The target is a bacterial hemerythrin, a member of a family of helical proteins that bind oxygen at a pair of iron atoms. Its binding site is a largely helical surface on which charged and polar side chains lie among exposed aromatic ones, and a 68-residue minibinder lays two helices against it. All structures and outcomes here are computed by a model that predicts structure, and real binding may differ.

Target sequence: MASLVWSDDFATKVFEIDVQHKTLFTMVNELDHAMQHGKGKQFLGKLLSDLVHYTKSHFETEERFMREHGYPGYDEHKEKHDKMTRKVLDVQKEFESGNAHLTLGVMVFLQNWLTEHILKTDLRFGQFLGRKDSPRQAAAG

Starting binder: QHLTPEIRRILERMIRETQALQRAARRRIRYLQRNGGDSARAQQRIQVLRKTLEALKKREQVYRKELQ

Predicted complex (target, then binder):
């Protein structure tokens, strides 16, 4: 399966968020590599647990930034975060069942969700923050 | 257990990428410390970067152990 490759198309231009997204790419790629290398379930379980934990921390960071800046899209964005959180917890449970097909489908789901979420929703938040930090906005404030 | 040349190359690439992210995070923390002052937003961003740095260090240690 092809690894996630970072490009500037994913850049929100919020440094802290972009570093977190690159870290998520690394962790998803790590899980994919470990799965394809045939690593045991204990190893894969630890990777998935670390990915789930970091994903929740990342969502918390974005949601905090959105609230602090009065982002009008907060409720819709948080709903997507909550849905994803439920799904990664379900993935963790399903992985414990040992079904190899579900594990492969999990990787496709994680990759597609992460890239689509960044391109369709996180970029909008980044654009909103860029408008607030523009020279015109700074002069007004 | 069976490190093929391909798997070794992938792990080495992951280490390099992880190290680059660590350097970027450290540079940003120093920037925020020098230019953000004591503002709550700057301190929150520093905390985010420190948590990410901890996660990246953990990933690097895992990759290095797999290369052993």

The binder's first helix runs from target H37 and H33, past K22, to F15. Its second returns from target E68 and F65, past E16 and Y54, to E30, D50 and F43. Each round swaps binder residues in the working design, the best found up to that point, and is judged against it.

Round 1 makes the swap A24E in the first helix. The variant is predicted to bind more favorably than the starting design. The alanine only grazes target F15, whereas the longer, negatively charged glutamate forms a salt bridge with target K22, the likely source of the gain. A24E is carried forward.

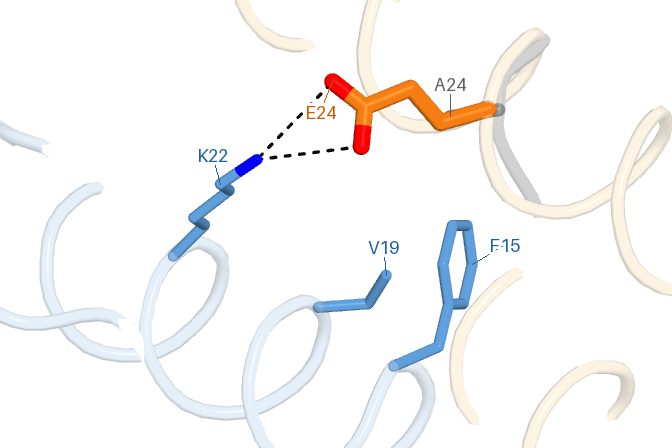
A24E beside target F15, V19 and K22, with the old side chain in gray, the new one in orange and target residues in blue. In every panel, a dashed line is a polar contact in that particular model; only those that persist from model to model count as bonds in the text.

Round 2 combines I7L, I10M and M14L in the first helix. The predicted effect on binding is unfavorable. Position 7 shifts from target H37 to H33, and M10 adds target N29 to its contact with H33. However, L14 gives up the methionine's packing against target E30, and binder V62 leaves target F43. Keeping side chains hydrophobic apparently does not preserve their fit, and the swaps are dropped.

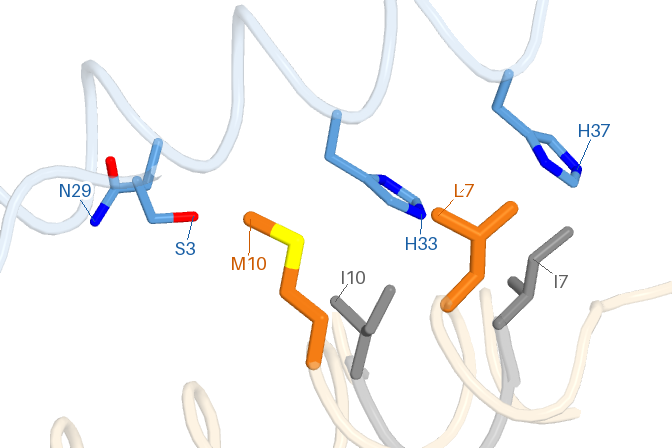
I7L and I10M with target S3, N29, H33 and H37.

Round 3 tries T52D in the second helix. The swap is predicted to render the binder far less potent. The aspartate keeps the threonine's hydrogen bond to target Y54 and adds one to Q20, but binder R59 loses its packing against target E30 and D50. That disturbance may outweigh the local gain in this design, and T52 stays.

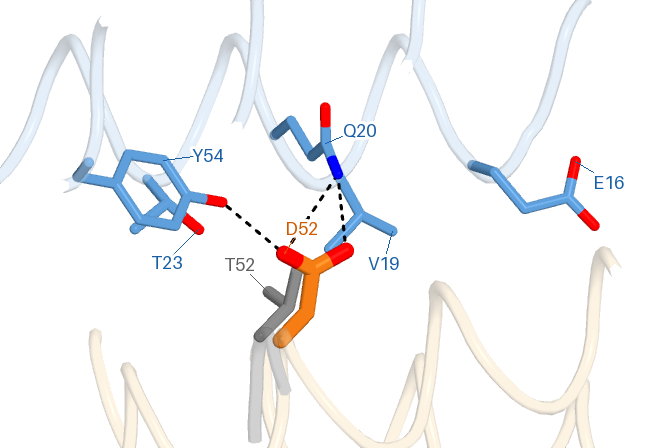
T52D among target E16, V19, Q20, T23 and Y54.

Round 4 brings L11S, R28M and R59N. Should the binder carry them, its affinity is expected to fall steeply. Position 11 still only brushes target H33. M28 keeps the contact with target F15 but lacks the arginine's salt bridge to E16, while the short, neutral N59 surrenders the salt bridges to target E30 and D50. Losing positive charge opposite these acids is a plausible cause, though no swap is isolated. None is kept.

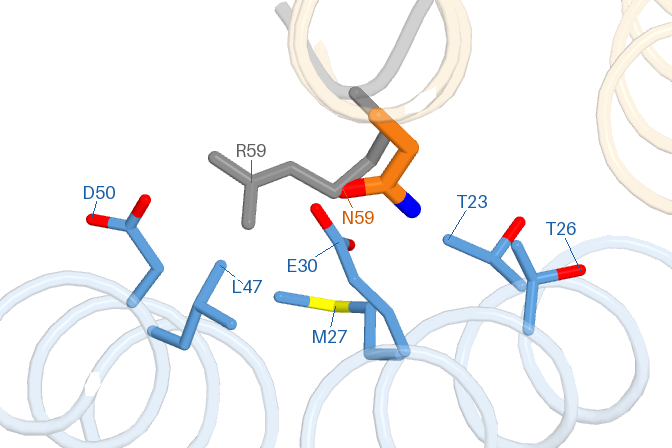
R59N with target T23, T26, M27, E30, L47 and D50.

Round 5 combines R28Q, L56A and R59Y. In simulations of the complex, the variant is predicted to bind far less favorably than the working design. The model cannot place it reliably, so its new contacts are unknown. The swaps remove both arginines' charges and shorten the leucine that rests on target T23, and any of these could matter. All are discarded.

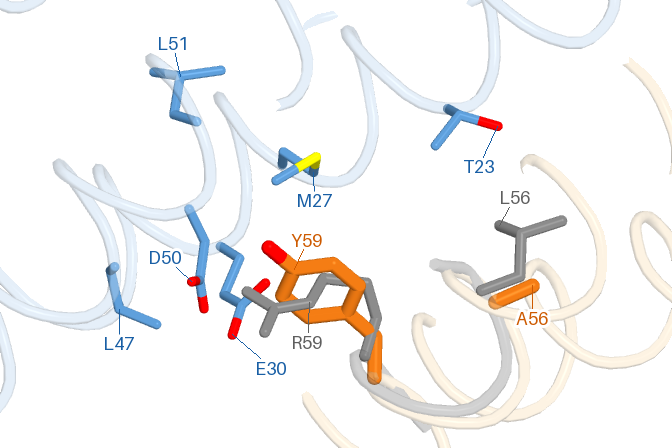
R59Y and L56A laid onto the earlier design's pose, with target T23, M27, E30, L47, D50 and L51.

Round 6 tests L11V, L56F and R59H. Their computed effect on binding is strongly unfavorable. Again the binder's position is too uncertain to read. Phenylalanine may fit poorly against target T23, and histidine, shorter than arginine and mostly neutral, is unlikely to span target E30 and D50. The working design is unchanged.

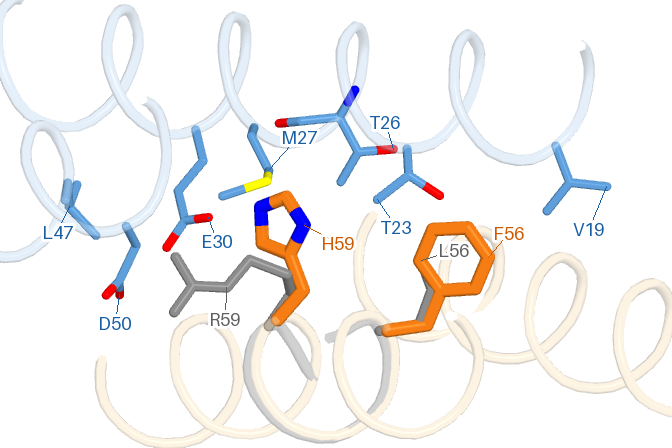
R59H and L56F laid onto the earlier design's pose, with target V19, T23, T26, M27, E30, L47 and D50.

Round 7 introduces I7E, Q44R and Y63S. Together they make the binder more potent in the prediction. E7 lies against target H33 as well as H37, and binder L11 now packs on H33. Where Q44 only skims target R64 and E68, R44 pairs its positive charge with E68. S63 forfeits the tyrosine's packing on target T26 and E30 and its hydrogen bond to E30, so those contacts seem dispensable here. The credit belongs to the set, which is carried forward.

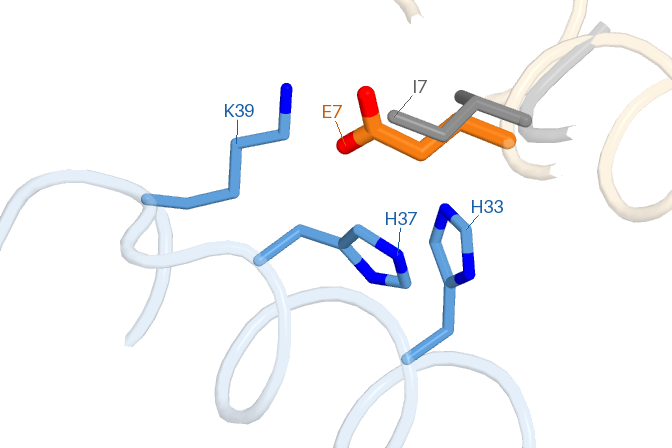
I7E beside target H33, H37 and K39.

Round 8 applies L21Q, R41K and R45E. With these swaps, affinity is predicted to drop sharply. The binder adopts a different pose, losing L21's packing on target K22, R41's salt bridge to target E68, and R45's hold on target E16 and F65. E45 merely grazes target Q42. Putting an acid opposite target E16 is a likely contributor, and the swaps are dropped.

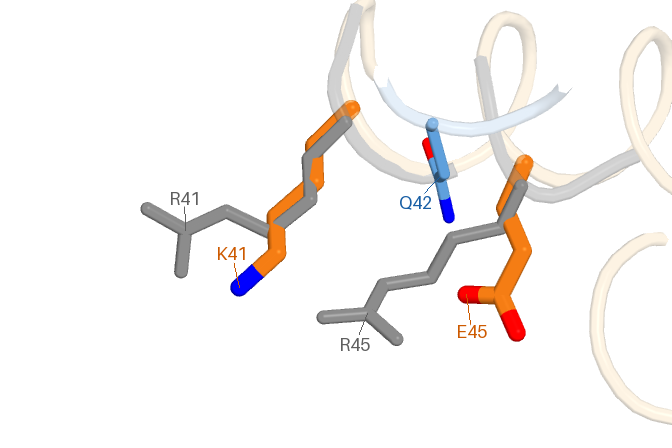
R45E and R41K with target Q42, the old binder laid onto the new pose.

Round 9 makes the single swap R28K. This variant is computed to bind much less favorably than the working design. Lysine still touches target F15, but the salt bridge to E16 disappears and the pose changes. Since the charge is preserved, arginine's reach and flat guanidinium group probably matter. R28 stays.

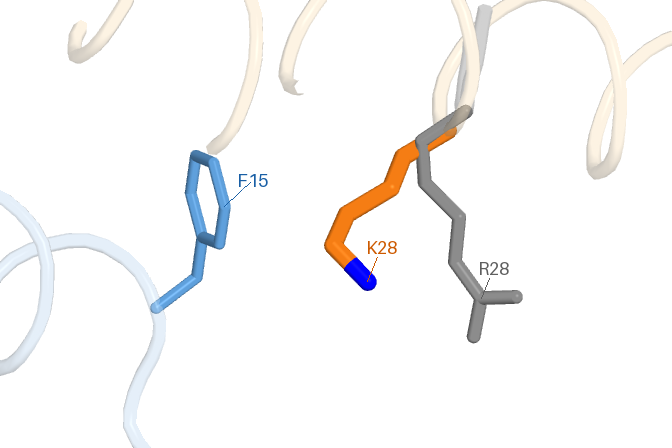
R28K with target F15, the old binder laid onto the new pose.

Round 10 tries R41N in the second helix. Its predicted effect on binding is essentially null. The arginine's salt bridge to target E68 is lost, and asparagine makes no lasting contact. Binder R44 also pairs with that glutamate, which may make R41 redundant. The swap is not adopted.

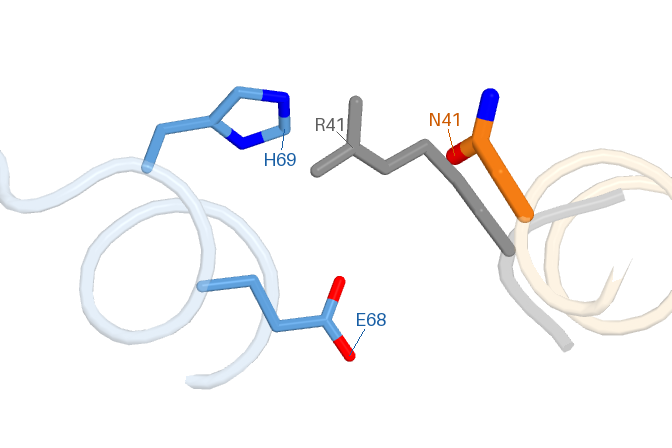
R41N near target E68 and H69.

Round 11 combines I10R, E24K and V48F. They leave the modelled binder about as potent as before. R10 adds a hydrogen bond to target H33, and F48 extends the valine's contact with target T61 to R64 and F65. Meanwhile, K24 turns a salt bridge with target K22 into a meeting of like charges, and binder L11 leaves H33. Gains and losses may cancel, and the working design stands.

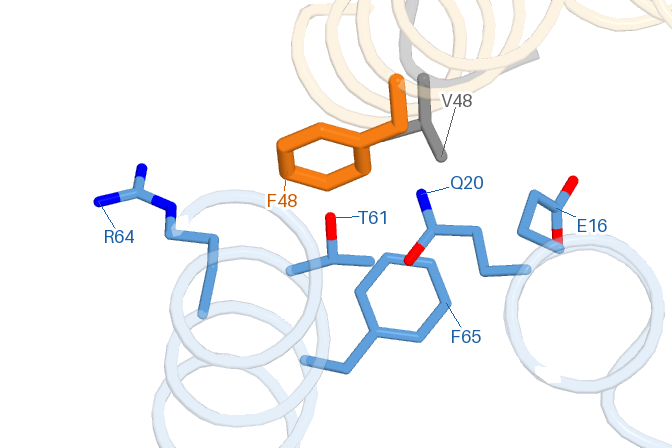
V48F with target E16, Q20, T61, R64 and F65.

Round 12 brings L11I, L56Y and S63M. If the binder carries these, its computed affinity falls greatly. No dependable pose emerges, so contacts cannot explain the result. L11 packs on target H33 and L56 on target T23 in the working design, and a differently shaped side chain might upset either fit. The swaps are discarded.

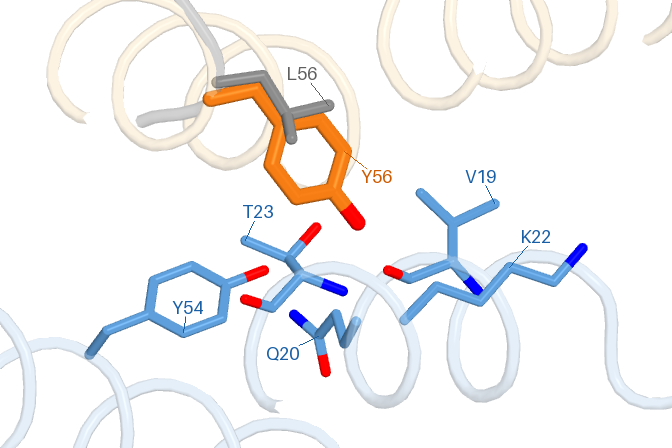
L56Y laid onto the earlier design's pose, with target V19, Q20, K22, T23 and Y54.

Round 13 tests L11V, R28V and E66R. The modelled complex is far less favorable than that of the working design. V11 withdraws from target H33, and V28 touches target F15 without bridging to E16. R66 gains a hydrogen bond to target H33 and ends the repulsion with E30, but it faces target K39 with a like charge where glutamate makes a salt bridge. The result fits the earlier losses on replacing R28, though each swap could contribute. None is kept.

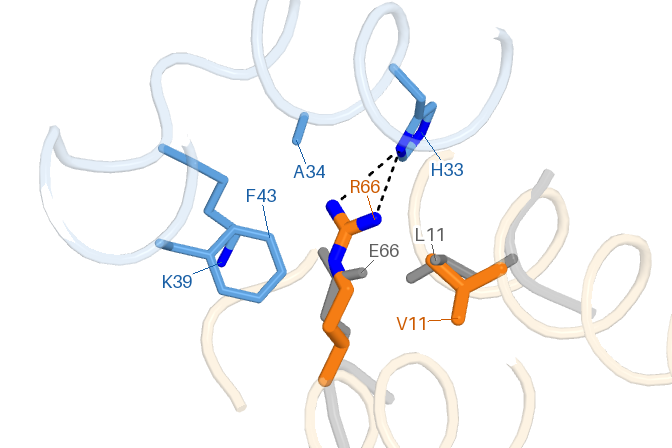
E66R and L11V with target H33, A34, K39 and F43.

Round 14 applies E24T, L56G and R59K. The predicted effect on binding is very unfavorable. The model finds no trustworthy placement, leaving the cause uncertain. Threonine removes the charge opposite target K22, glycine removes the side chain on target T23 and tends to loosen helices, and lysine may not engage target E30 and D50 as arginine does. The swaps are dropped.

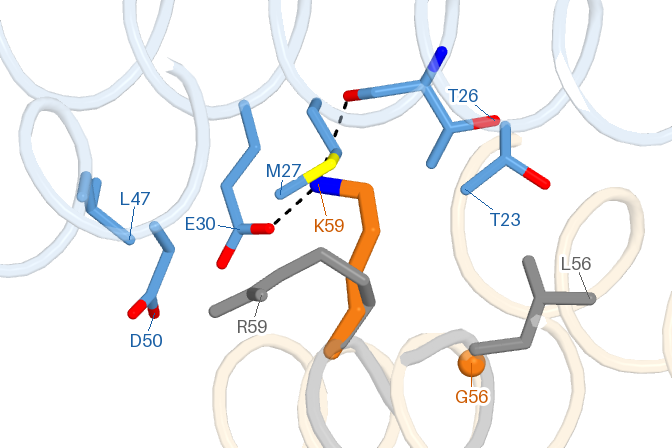
R59K and L56G with target T23, T26, M27, E30, L47 and D50.

Round 15 combines E24A, R44Q and T52H. These are expected to render the binder less potent. H52 packs on target V19, Q20 and T23 and hydrogen-bonds to T23 and Y54. The other swaps restore starting residues, removing salt bridges to target K22 and E68, and binder L11 slips off target H33. The histidine's added contacts apparently do not compensate, and the set is not kept.

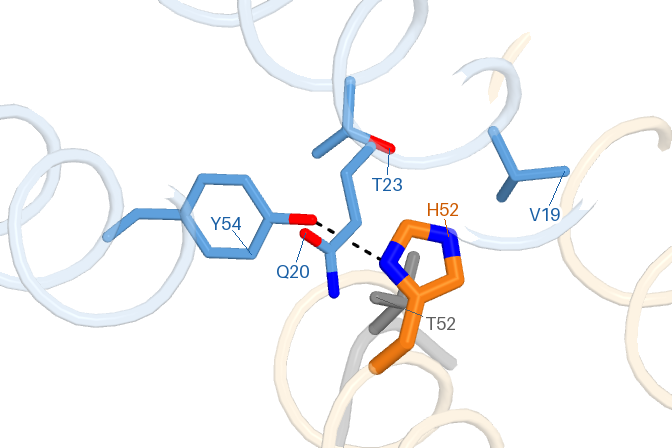
T52H among target V19, Q20, T23 and Y54.

Round 16 makes the swap R44H. Should the binder carry it, affinity is expected to hold roughly steady. Histidine gives up the salt bridge to target E68 but hydrogen-bonds to R64 and packs on R64 and F65, seemingly an even exchange. R44 stays.

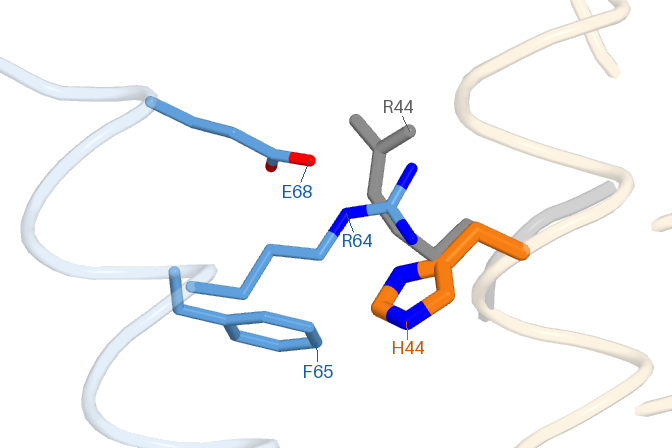
R44H with target R64, F65 and E68.

Round 17 tries E66P near the end of the second helix. The variant is predicted to bind far less favorably than the working design. Its pose is unresolved. Proline cannot reproduce the glutamate's salt bridge to target K39 and, lacking a backbone amide hydrogen, may distort the helix beside target F43. E66 stays.

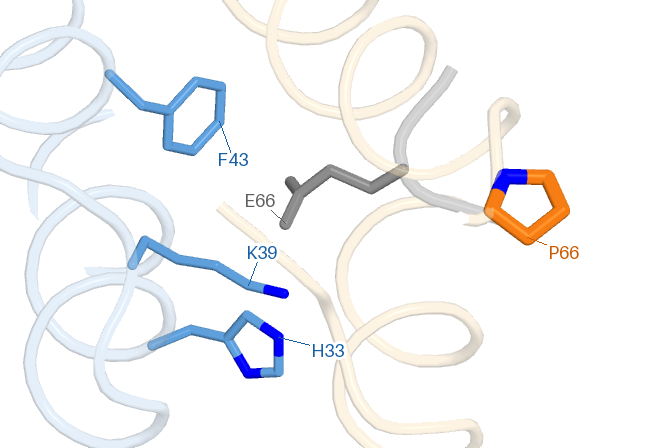
E66P laid onto the earlier design's pose, with target H33, K39 and F43.

Round 18 introduces I10L, A25V and T52D. Their computed effect on binding is favorable. L10 maintains the packing on target H33. V25 reaches target F15 and V19, which the alanine does not steadily touch, and binder L21 also settles on V19. D52 packs on target V19 and Q20 and hydrogen-bonds to Q20 and Y54. The gain comes despite binder E24 losing its salt bridge to target K22, V48 leaving target T61 and V62 leaving target F43. T52D alone fares badly in round 3, so its value appears to depend on its surroundings; here R59 keeps its packing. All three swaps are carried forward.

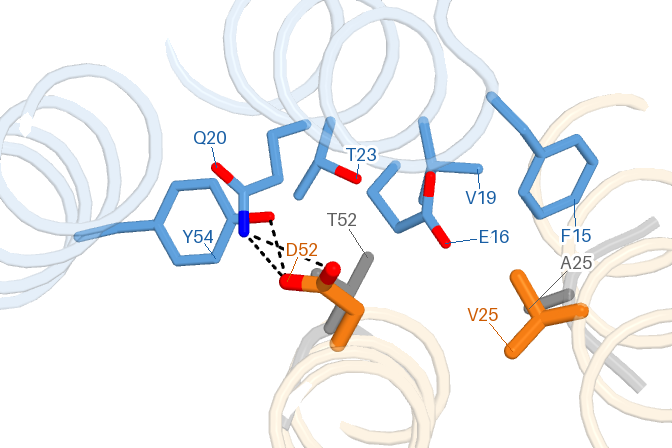
T52D and A25V with target F15, E16, V19, Q20, T23 and Y54.

This variant is the best overall. It carries I7E, I10L, A24E, A25V, Q44R, T52D and Y63S, has a confidently modelled interface, and is predicted to bind far better than the starting design.

Final binder: QHLTPEERRLLERMIRETQALQREVRRRIRYLQRNGGDSARAQRRIQVLRKDLEALKKREQVSRKELQ

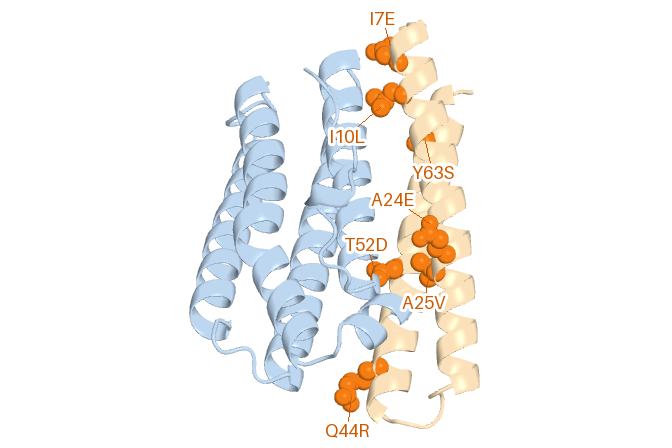
The final complex, with the target in pale blue, the binder in pale orange and side chains that differ from the start as orange spheres.

Taken together, the predictions favor a binder that meets this target's charges with opposite ones: R59 between target E30 and D50, R45 against target E16, and E66 beside target K39. They also favor arginine at binder position 28, beside target F15, where even lysine is costly. Its salt bridge to E16 is absent from the final model, so that bond may not be the whole reason. Around this frame they favor moderately sized hydrophobic side chains, with L10 and L11 on target H33, L21 and V25 around target V19 and F15, and L56 on target T23. Glutamates suit binder positions 7 and 24, and position 52 can use a hydrogen-bonding side chain toward target Q20 and Y54, although aspartate succeeds there only alongside other swaps. Binder positions 41 and 44 each tolerate a neutral polar replacement.

The predictions argue against replacing binder R28 or putting proline at position 66. They also discourage changing L11, L56 or R59 and reversing the charge at positions 45 or 66, though that evidence comes only from combined swaps. Throughout, they favor new contacts that leave the central packing intact over added contacts for their own sake.